Student: The target is an SRPBCC domain-containing protein from a Flavobacteriales bacterium: MKTSSFKLQVTVHTTPQVIYDLLMDAKKHSALIGSKVKISQKVGGMFEVYDGYAHGVNLQLLPGQRIVQTWRANEAKWPKDHFSSIRFELQAIGKGRTRIVFHHKHVPADLVDNFKSGWREFYWEPLKAMFNT

The starting nanobody, numbered sequentially along its chain, is: QVQLQESGGGLVQAGGSLRLSCAASGTLINVHFMGWYRQAPGKEREFVAAINKLGYTLYADSVKGRFTISRDNAKNTVYLQMNSLKPEDTAVYYCAVVLRDAVTRRLVTYWGQGTQVTVSS

Backbone model:
Amino acid sequence: MKTSSFKLQVTVHTTPQVIYDLLMDAKKHSALIGSKVKISQKVGGMFEVYDGYAHGVNLQLLPGQRIVQTWRANEAKWPKDHFSSIRFELQAIGKGRTRIVFHHKHVPADLVDNFKSGWREFYWEPLKAMFNT
Amino acid sequence: QVQLQESGGGLVQAGGSLRLSCAASGTLINVHFMGWYRQAPGKEREFVAAINKLGYTLYADSVKGRFTISRDNAKNTVYLQMNSLKPEDTAVYYCAVVLRDAVTRRLVTYWGQGTQVTVSS
Repeated sequence: MKTSSFKLQVTVHTTPQVIYDLLMDAKKHSALIGSKVKISQKVGGMFEVYDGYAHGVNLQLLPGQRIVQTWRANEAKWPKDHFSSIRFELQAIGKGRTRIVFHHKHVPADLVDNFKSGWREFYWEPLKAMFNT
Repeated sequence: QVQLQESGGGLVQAGGSLRLSCAASGTLINVHFMGWYRQAPGKEREFVAAINKLGYTLYADSVKGRFTISRDNAKNTVYLQMNSLKPEDTAVYYCAVVLRDAVTRRLVTYWGQGTQVTVSS
């Protein structure tokens, strides 16, 4: 199966630590995306988002700075036993604002456009609606 | 269309409490979250608190432990209980409802007109 990688970027008018806590706390993450989240706060711990639509394992956790996780979706086109990886880099850029640099690597190539749109719709739009008034 | 009406603002001494209410009317379908924002003179509007349809809450660090957001689904009303008020809490407080439009899939924010909260030292 061919894979591809992509990068997205967004500026959010809050601090890196608020964003980190939001993404790593099950209730806060659920408040953002509007669906149930289960997530361990330990490296090697598992997570599920969207009632199990996507899941993975925490690979690296640097509070207020970086989250790296394996990631796969429950899609028919997703190859058996294949995991992509995601990385959130949280950069303070002054005035209480954060630039999120997001990488999604080794995505099944046929799903790249769907997941680009999904990250914008379910994460970036809610983050901006919440903080970038 | 959604219409929002805030109430409960006023003048209060530092250390006091107020409870803000926001009654929502109109078509409330696909609510993503309801929340409170505030704007002090000369400053940008800032996030205070949000509650989603599952009851999960988020708070700005500056109000955590002092403010509590809640909702009454039967009345389509969201509340903000504000305790241990400080002069820096002085602002116009705005209610917001964020809906996901069923056709475009975009988030749309509806705002109230705001209610003034003034905290004297």

Tutor: All the structures and binding effects we discuss are computed predictions, not measurements.

Student: What does A50Y do in the nanobody's CDR2 loop?

Tutor: It is predicted to diminish binding, so the starting design stays as the reference. Ala50 only grazes the target's Met130, and with tyrosine there is no reliable model of the complex. A large ring may not fit in that space.

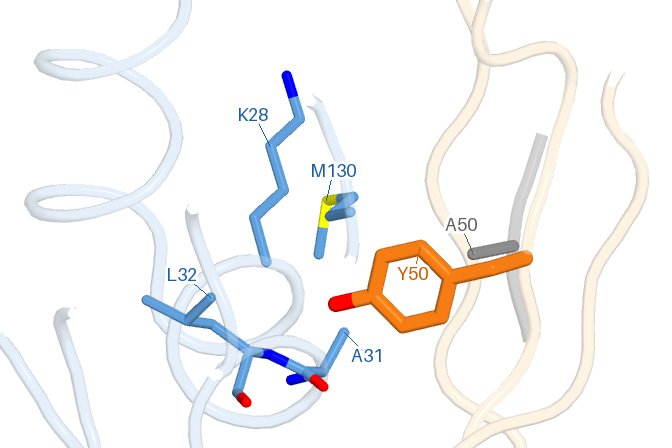
A50Y is shown with the old side chain in gray, the new one in orange, and target residues Lys28, Ala31, Leu32 and Met130 in blue. Here and below, any dashes link polar atoms that lie close in one sampled model; the discussion ignores those that don't recur across predictions.

Student: What about L107I in CDR3?

Tutor: That edit is predicted to be deleterious. Leu107 rests against Glu125, Pro126 and Ala129 on a target helix, while the isoleucine design has no dependable placement. Isoleucine branches closer to the backbone, which may suit this surface less well.

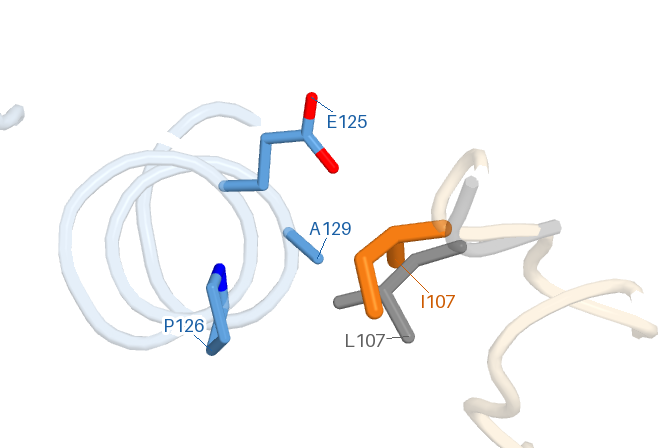
L107I is shown beside target residues Glu125, Pro126 and Ala129.

Student: How do R106N and V108Y fare together in CDR3?

Tutor: They are predicted to boost binding greatly, and this design becomes the reference. Arg106 forms a salt bridge with the target's Glu125, whereas Asn106 makes no lasting contact. Neither does valine or tyrosine at 108. The contacts don't explain the gain, and neither edit can be credited alone.

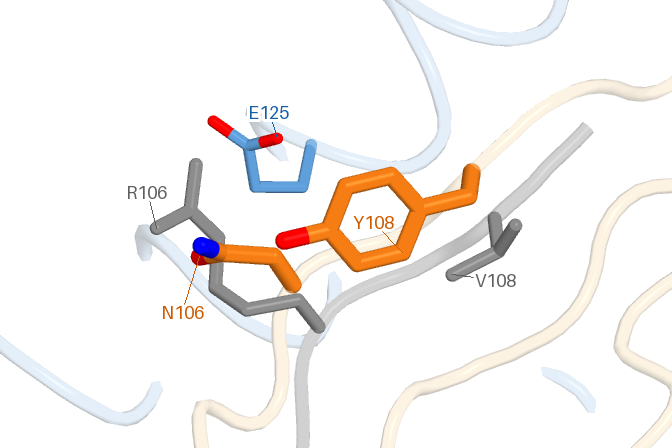
R106N and V108Y are shown with the target's Glu125.

Student: What happens with L58F in CDR2?

Tutor: It is predicted to be strongly deleterious. Leu58 nestles against the target's Lys28 and Met130, and phenylalanine leaves the binding arrangement uncertain. Both side chains are hydrophobic, but the rigid ring may be too bulky here.

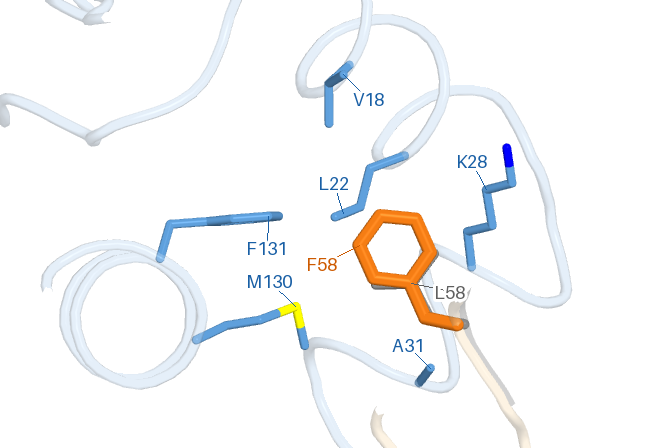
L58F is shown among target residues including Leu22, Lys28, Ala31 and Met130.

Student: And T109I in CDR3?

Tutor: This is predicted to diminish binding sharply. Thr109 just brushes the target's Ala129, and the isoleucine design cannot be positioned reliably. So slight a contact doesn't explain the loss, though threonine's hydroxyl might help shape the loop.

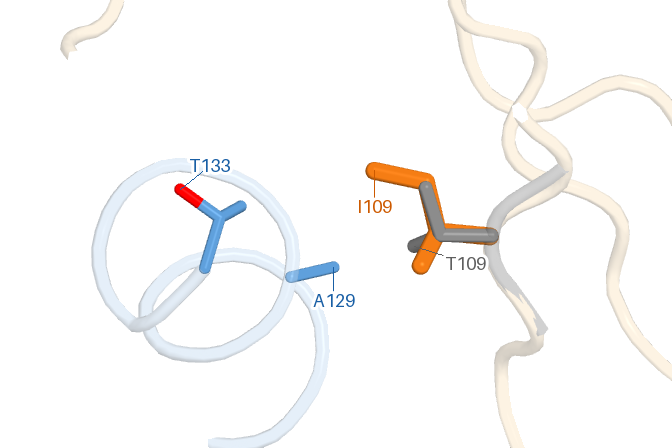
T109I is shown near target residues Ala129 and Thr133.

Student: How does L107Y compare with the reference?

Tutor: It is predicted to be deleterious. Tyr107 keeps leucine's packing against the target's Glu125 and Pro126 and adds a hydrogen bond to the Glu121 backbone, but gives up Ala129. Elsewhere in the binder, His32 loses its contact with Pro126, and Arg100 loses its packing and backbone hydrogen bond with Glu121. One new bond seems to come at the expense of neighboring contacts.

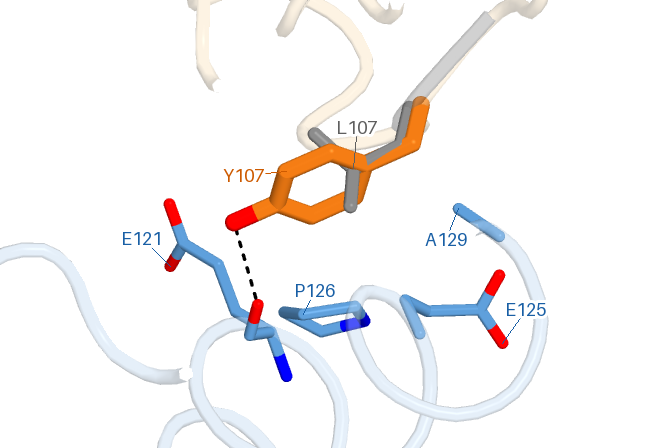
L107Y is shown with target residues Glu121, Glu125, Pro126 and Ala129.

Student: Suppose F33W in CDR1 is combined with L107I?

Tutor: The pair is predicted to diminish binding greatly. Phe33 lies against the target's Ala129 and Met130, and Leu107 against Glu125, Pro126 and Ala129. With both replaced, no trustworthy complex emerges. Tryptophan may crowd the helix, but L107I is already unfavorable in the starting design, so the blame is hard to divide.

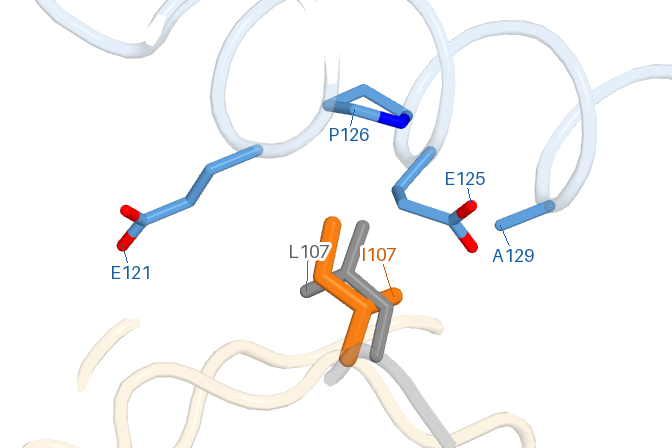
L107I is shown beside target residues Glu121, Glu125, Pro126 and Ala129.

Student: What about F33R with L107P?

Tutor: This combination is predicted to be highly deleterious. The same two packing residues are replaced, and the new contacts are uncertain. Arginine brings charge to a hydrophobic patch, while proline constrains the backbone. Either could contribute.

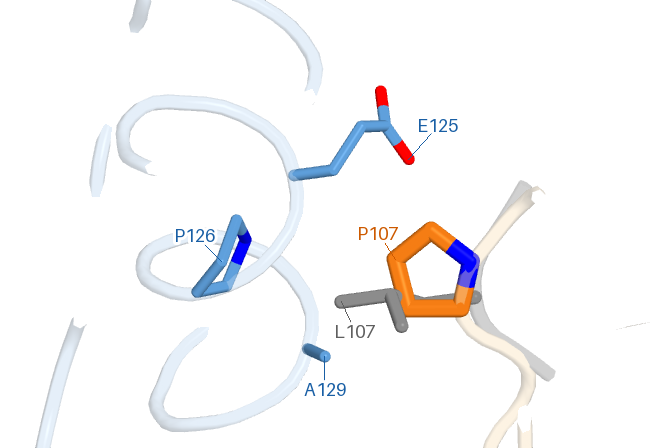
L107P, laid onto the earlier design's pose, is shown with target residues Glu125, Pro126 and Ala129.

Student: What comes of N52Y and Y56Q in CDR2?

Tutor: Together they are predicted to diminish binding substantially. Asn52 hydrogen-bonds to the backbone of the target's Ser30 and Ala31, while Tyr56 covers Lys27, Ser30 and Ala31. The edited design has no clear placement. It gives up both a compact hydrogen-bonding group and a broad packing surface, and their effects can't be separated.

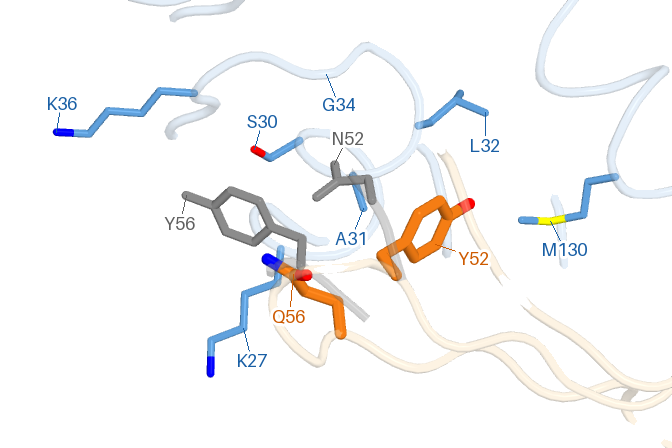
N52Y and Y56Q are shown with target residues including Lys27, Ser30 and Ala31.

Student: And T57Y in the same loop?

Tutor: It is predicted to be beneficial and is carried into the reference. Thr57 grazes the target's Ala31, and Tyr57 lightly touches both Ala31 and Lys27. The ring may cover a little more surface, but such faint contacts offer little explanation.

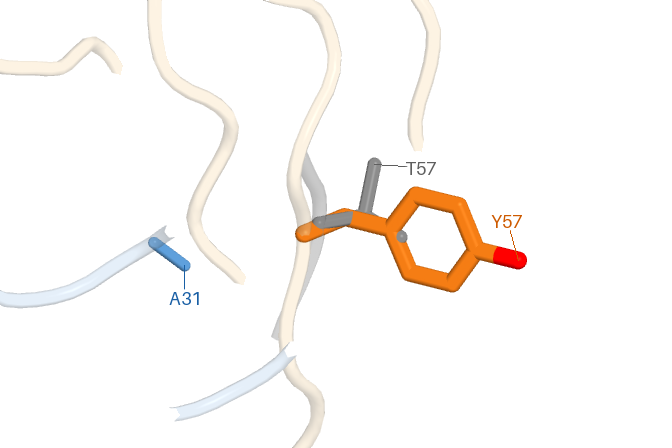
T57Y is shown beside the target's Ala31.

Student: What does R100I do in CDR3?

Tutor: It is predicted to be strongly deleterious. Arg100 packs against the target's Glu121, forms a salt bridge with it and hydrogen-bonds to its backbone. Isoleucine's side chain can make neither polar interaction, which may be why no reliable complex is found.

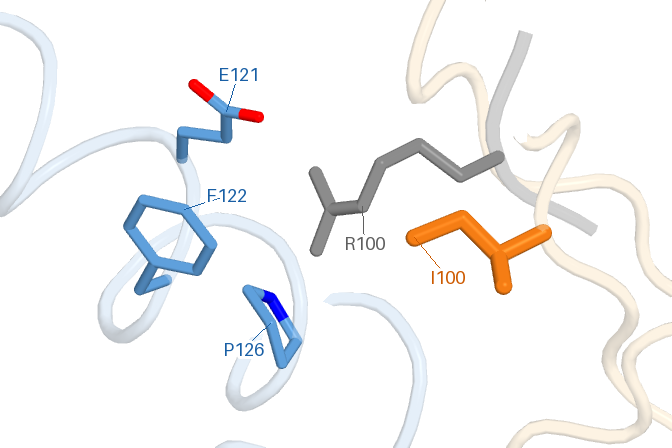
R100I is shown with target residues Glu121, Phe122 and Pro126.

Student: How about R100Y?

Tutor: That is also predicted to diminish binding sharply. Arginine's hold on the target's Glu121 gives way to an uncertain arrangement. Tyrosine can donate a hydrogen bond, so that ability alone seems insufficient. Its hydroxyl may sit in the wrong place.

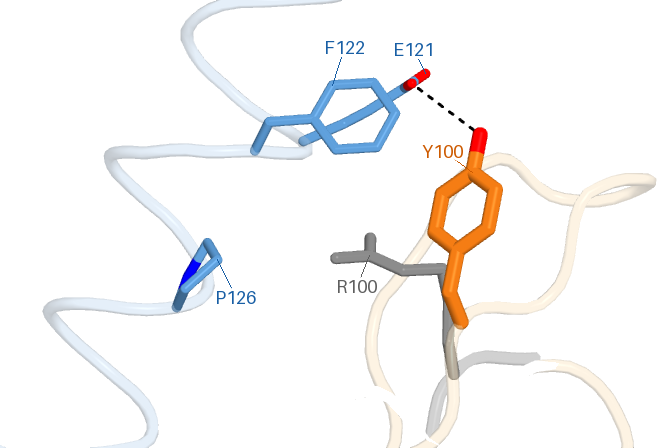
R100Y is shown with target residues Glu121, Phe122 and Pro126.

Student: What if F33Y is paired with L58I?

Tutor: The pairing is predicted to be highly deleterious. Phe33 and Leu58 both press on the target's Met130, and their replacements can't be placed with confidence. An added hydroxyl or a shifted branch might disturb close packing, but this design doesn't tell us which.

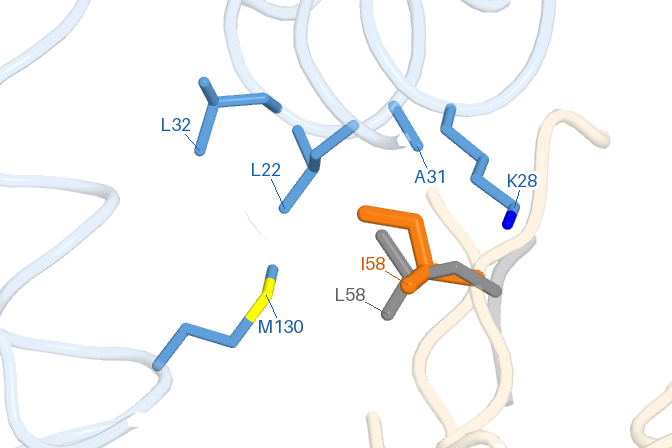
L58I is shown among target residues Leu22, Lys28, Ala31, Leu32 and Met130.

Student: What is the effect of L54P in CDR2?

Tutor: Proline there is predicted to diminish binding greatly. Leu54 only skims Gly34 and Ser35 in a target loop, yet the edited design has no convincing fit. Proline's restricted backbone may distort CDR2, moving the binder's nearby Asn52 and Tyr56.

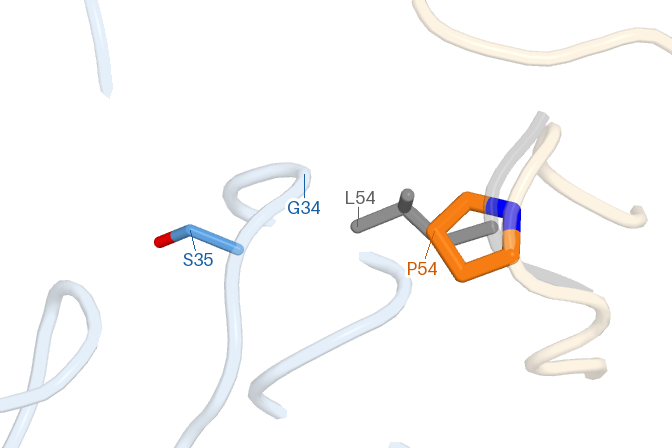
L54P is shown beside target residues Gly34 and Ser35.

Student: And L58A?

Tutor: It is predicted to be deleterious. Ala58 loses leucine's packing against the target's Met130 and only brushes Lys28 and Ala31. The binder's Tyr37 gains a hydrogen bond to the backbone of the target's Ala129, while Leu107 loses its contact with that residue. Alanine seems too small here, just as phenylalanine seems too large.

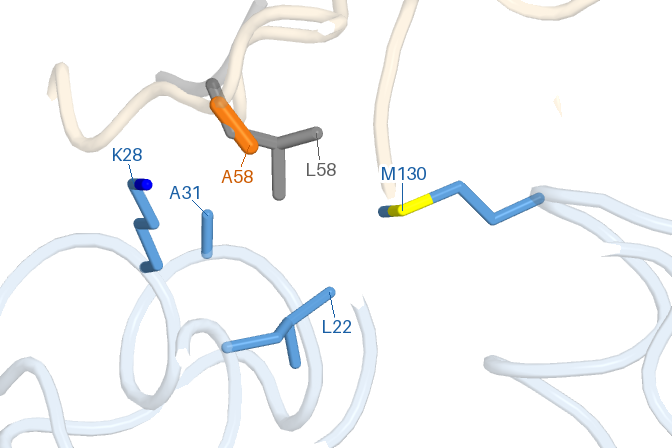
L58A is shown with target residues Leu22, Lys28, Ala31 and Met130.

Student: How does R100H fare?

Tutor: It is predicted to boost binding, making this design the reference. His100 gives up arginine's salt bridge and backbone hydrogen bond, but still packs against the target's Glu121 and forms its own hydrogen bond to it. Packing against the target's Ala129 also passes from the binder's Leu107 to Val98. Given the isoleucine and tyrosine results, a well-placed hydrogen bond may matter more here than a salt bridge.

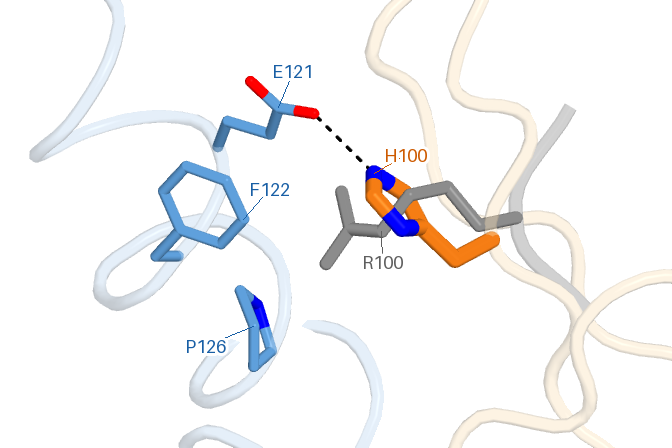
R100H is shown with target residues Glu121, Phe122 and Pro126.

Student: Which design is best overall?

Tutor: The one carrying T57Y, R100H, R106N and V108Y, which together are predicted to boost binding greatly over the start. Its interface is modelled with confidence, and its sequence is: QVQLQESGGGLVQAGGSLRLSCAASGTLINVHFMGWYRQAPGKEREFVAAINKLGYYLYADSVKGRFTISRDNAKNTVYLQMNSLKPEDTAVYYCAVVLHDAVTRNLYTYWGQGTQVTVSS

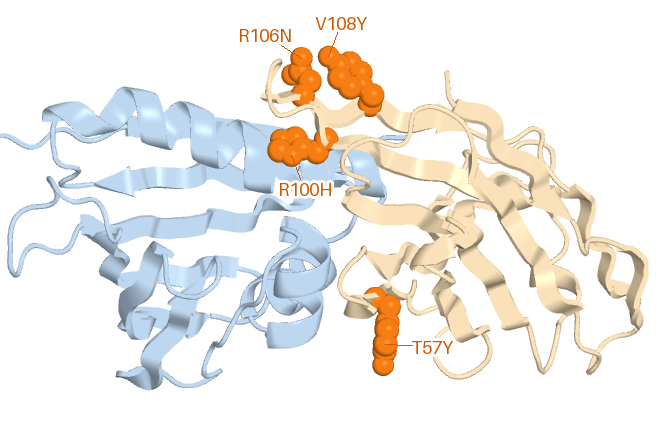
The final complex is shown with the target in pale blue, the binder in pale orange and the side chains that differ from the start as orange spheres.

Student: So what does this target want from a binder?

Tutor: The predictions favor closely fitted hydrophobic side chains around the target's Met130: Phe33 and the medium-sized Leu58, supported by framework residues Tyr37 and Phe47. Leucine at 107 suits the target's Glu125 and Pro126 better than isoleucine or tyrosine does.

They also favor well-placed polar groups. The target's Glu121 pairs with histidine at binder position 100, or less favorably arginine, and forms a salt bridge with the binder's Arg105. Around the target's Ser30 and Ala31, Asn52 supplies hydrogen bonds and Tyr56 an aromatic surface. Tyr57 and the Asn106 and Tyr108 pair are favored in the binder despite little or no direct contact.

The changes to avoid are a large ring at 50 or 58, alanine at 58, proline at 54, isoleucine at 109, and isoleucine or tyrosine at 100. Even conservative swaps among the packing residues can carry a predicted cost.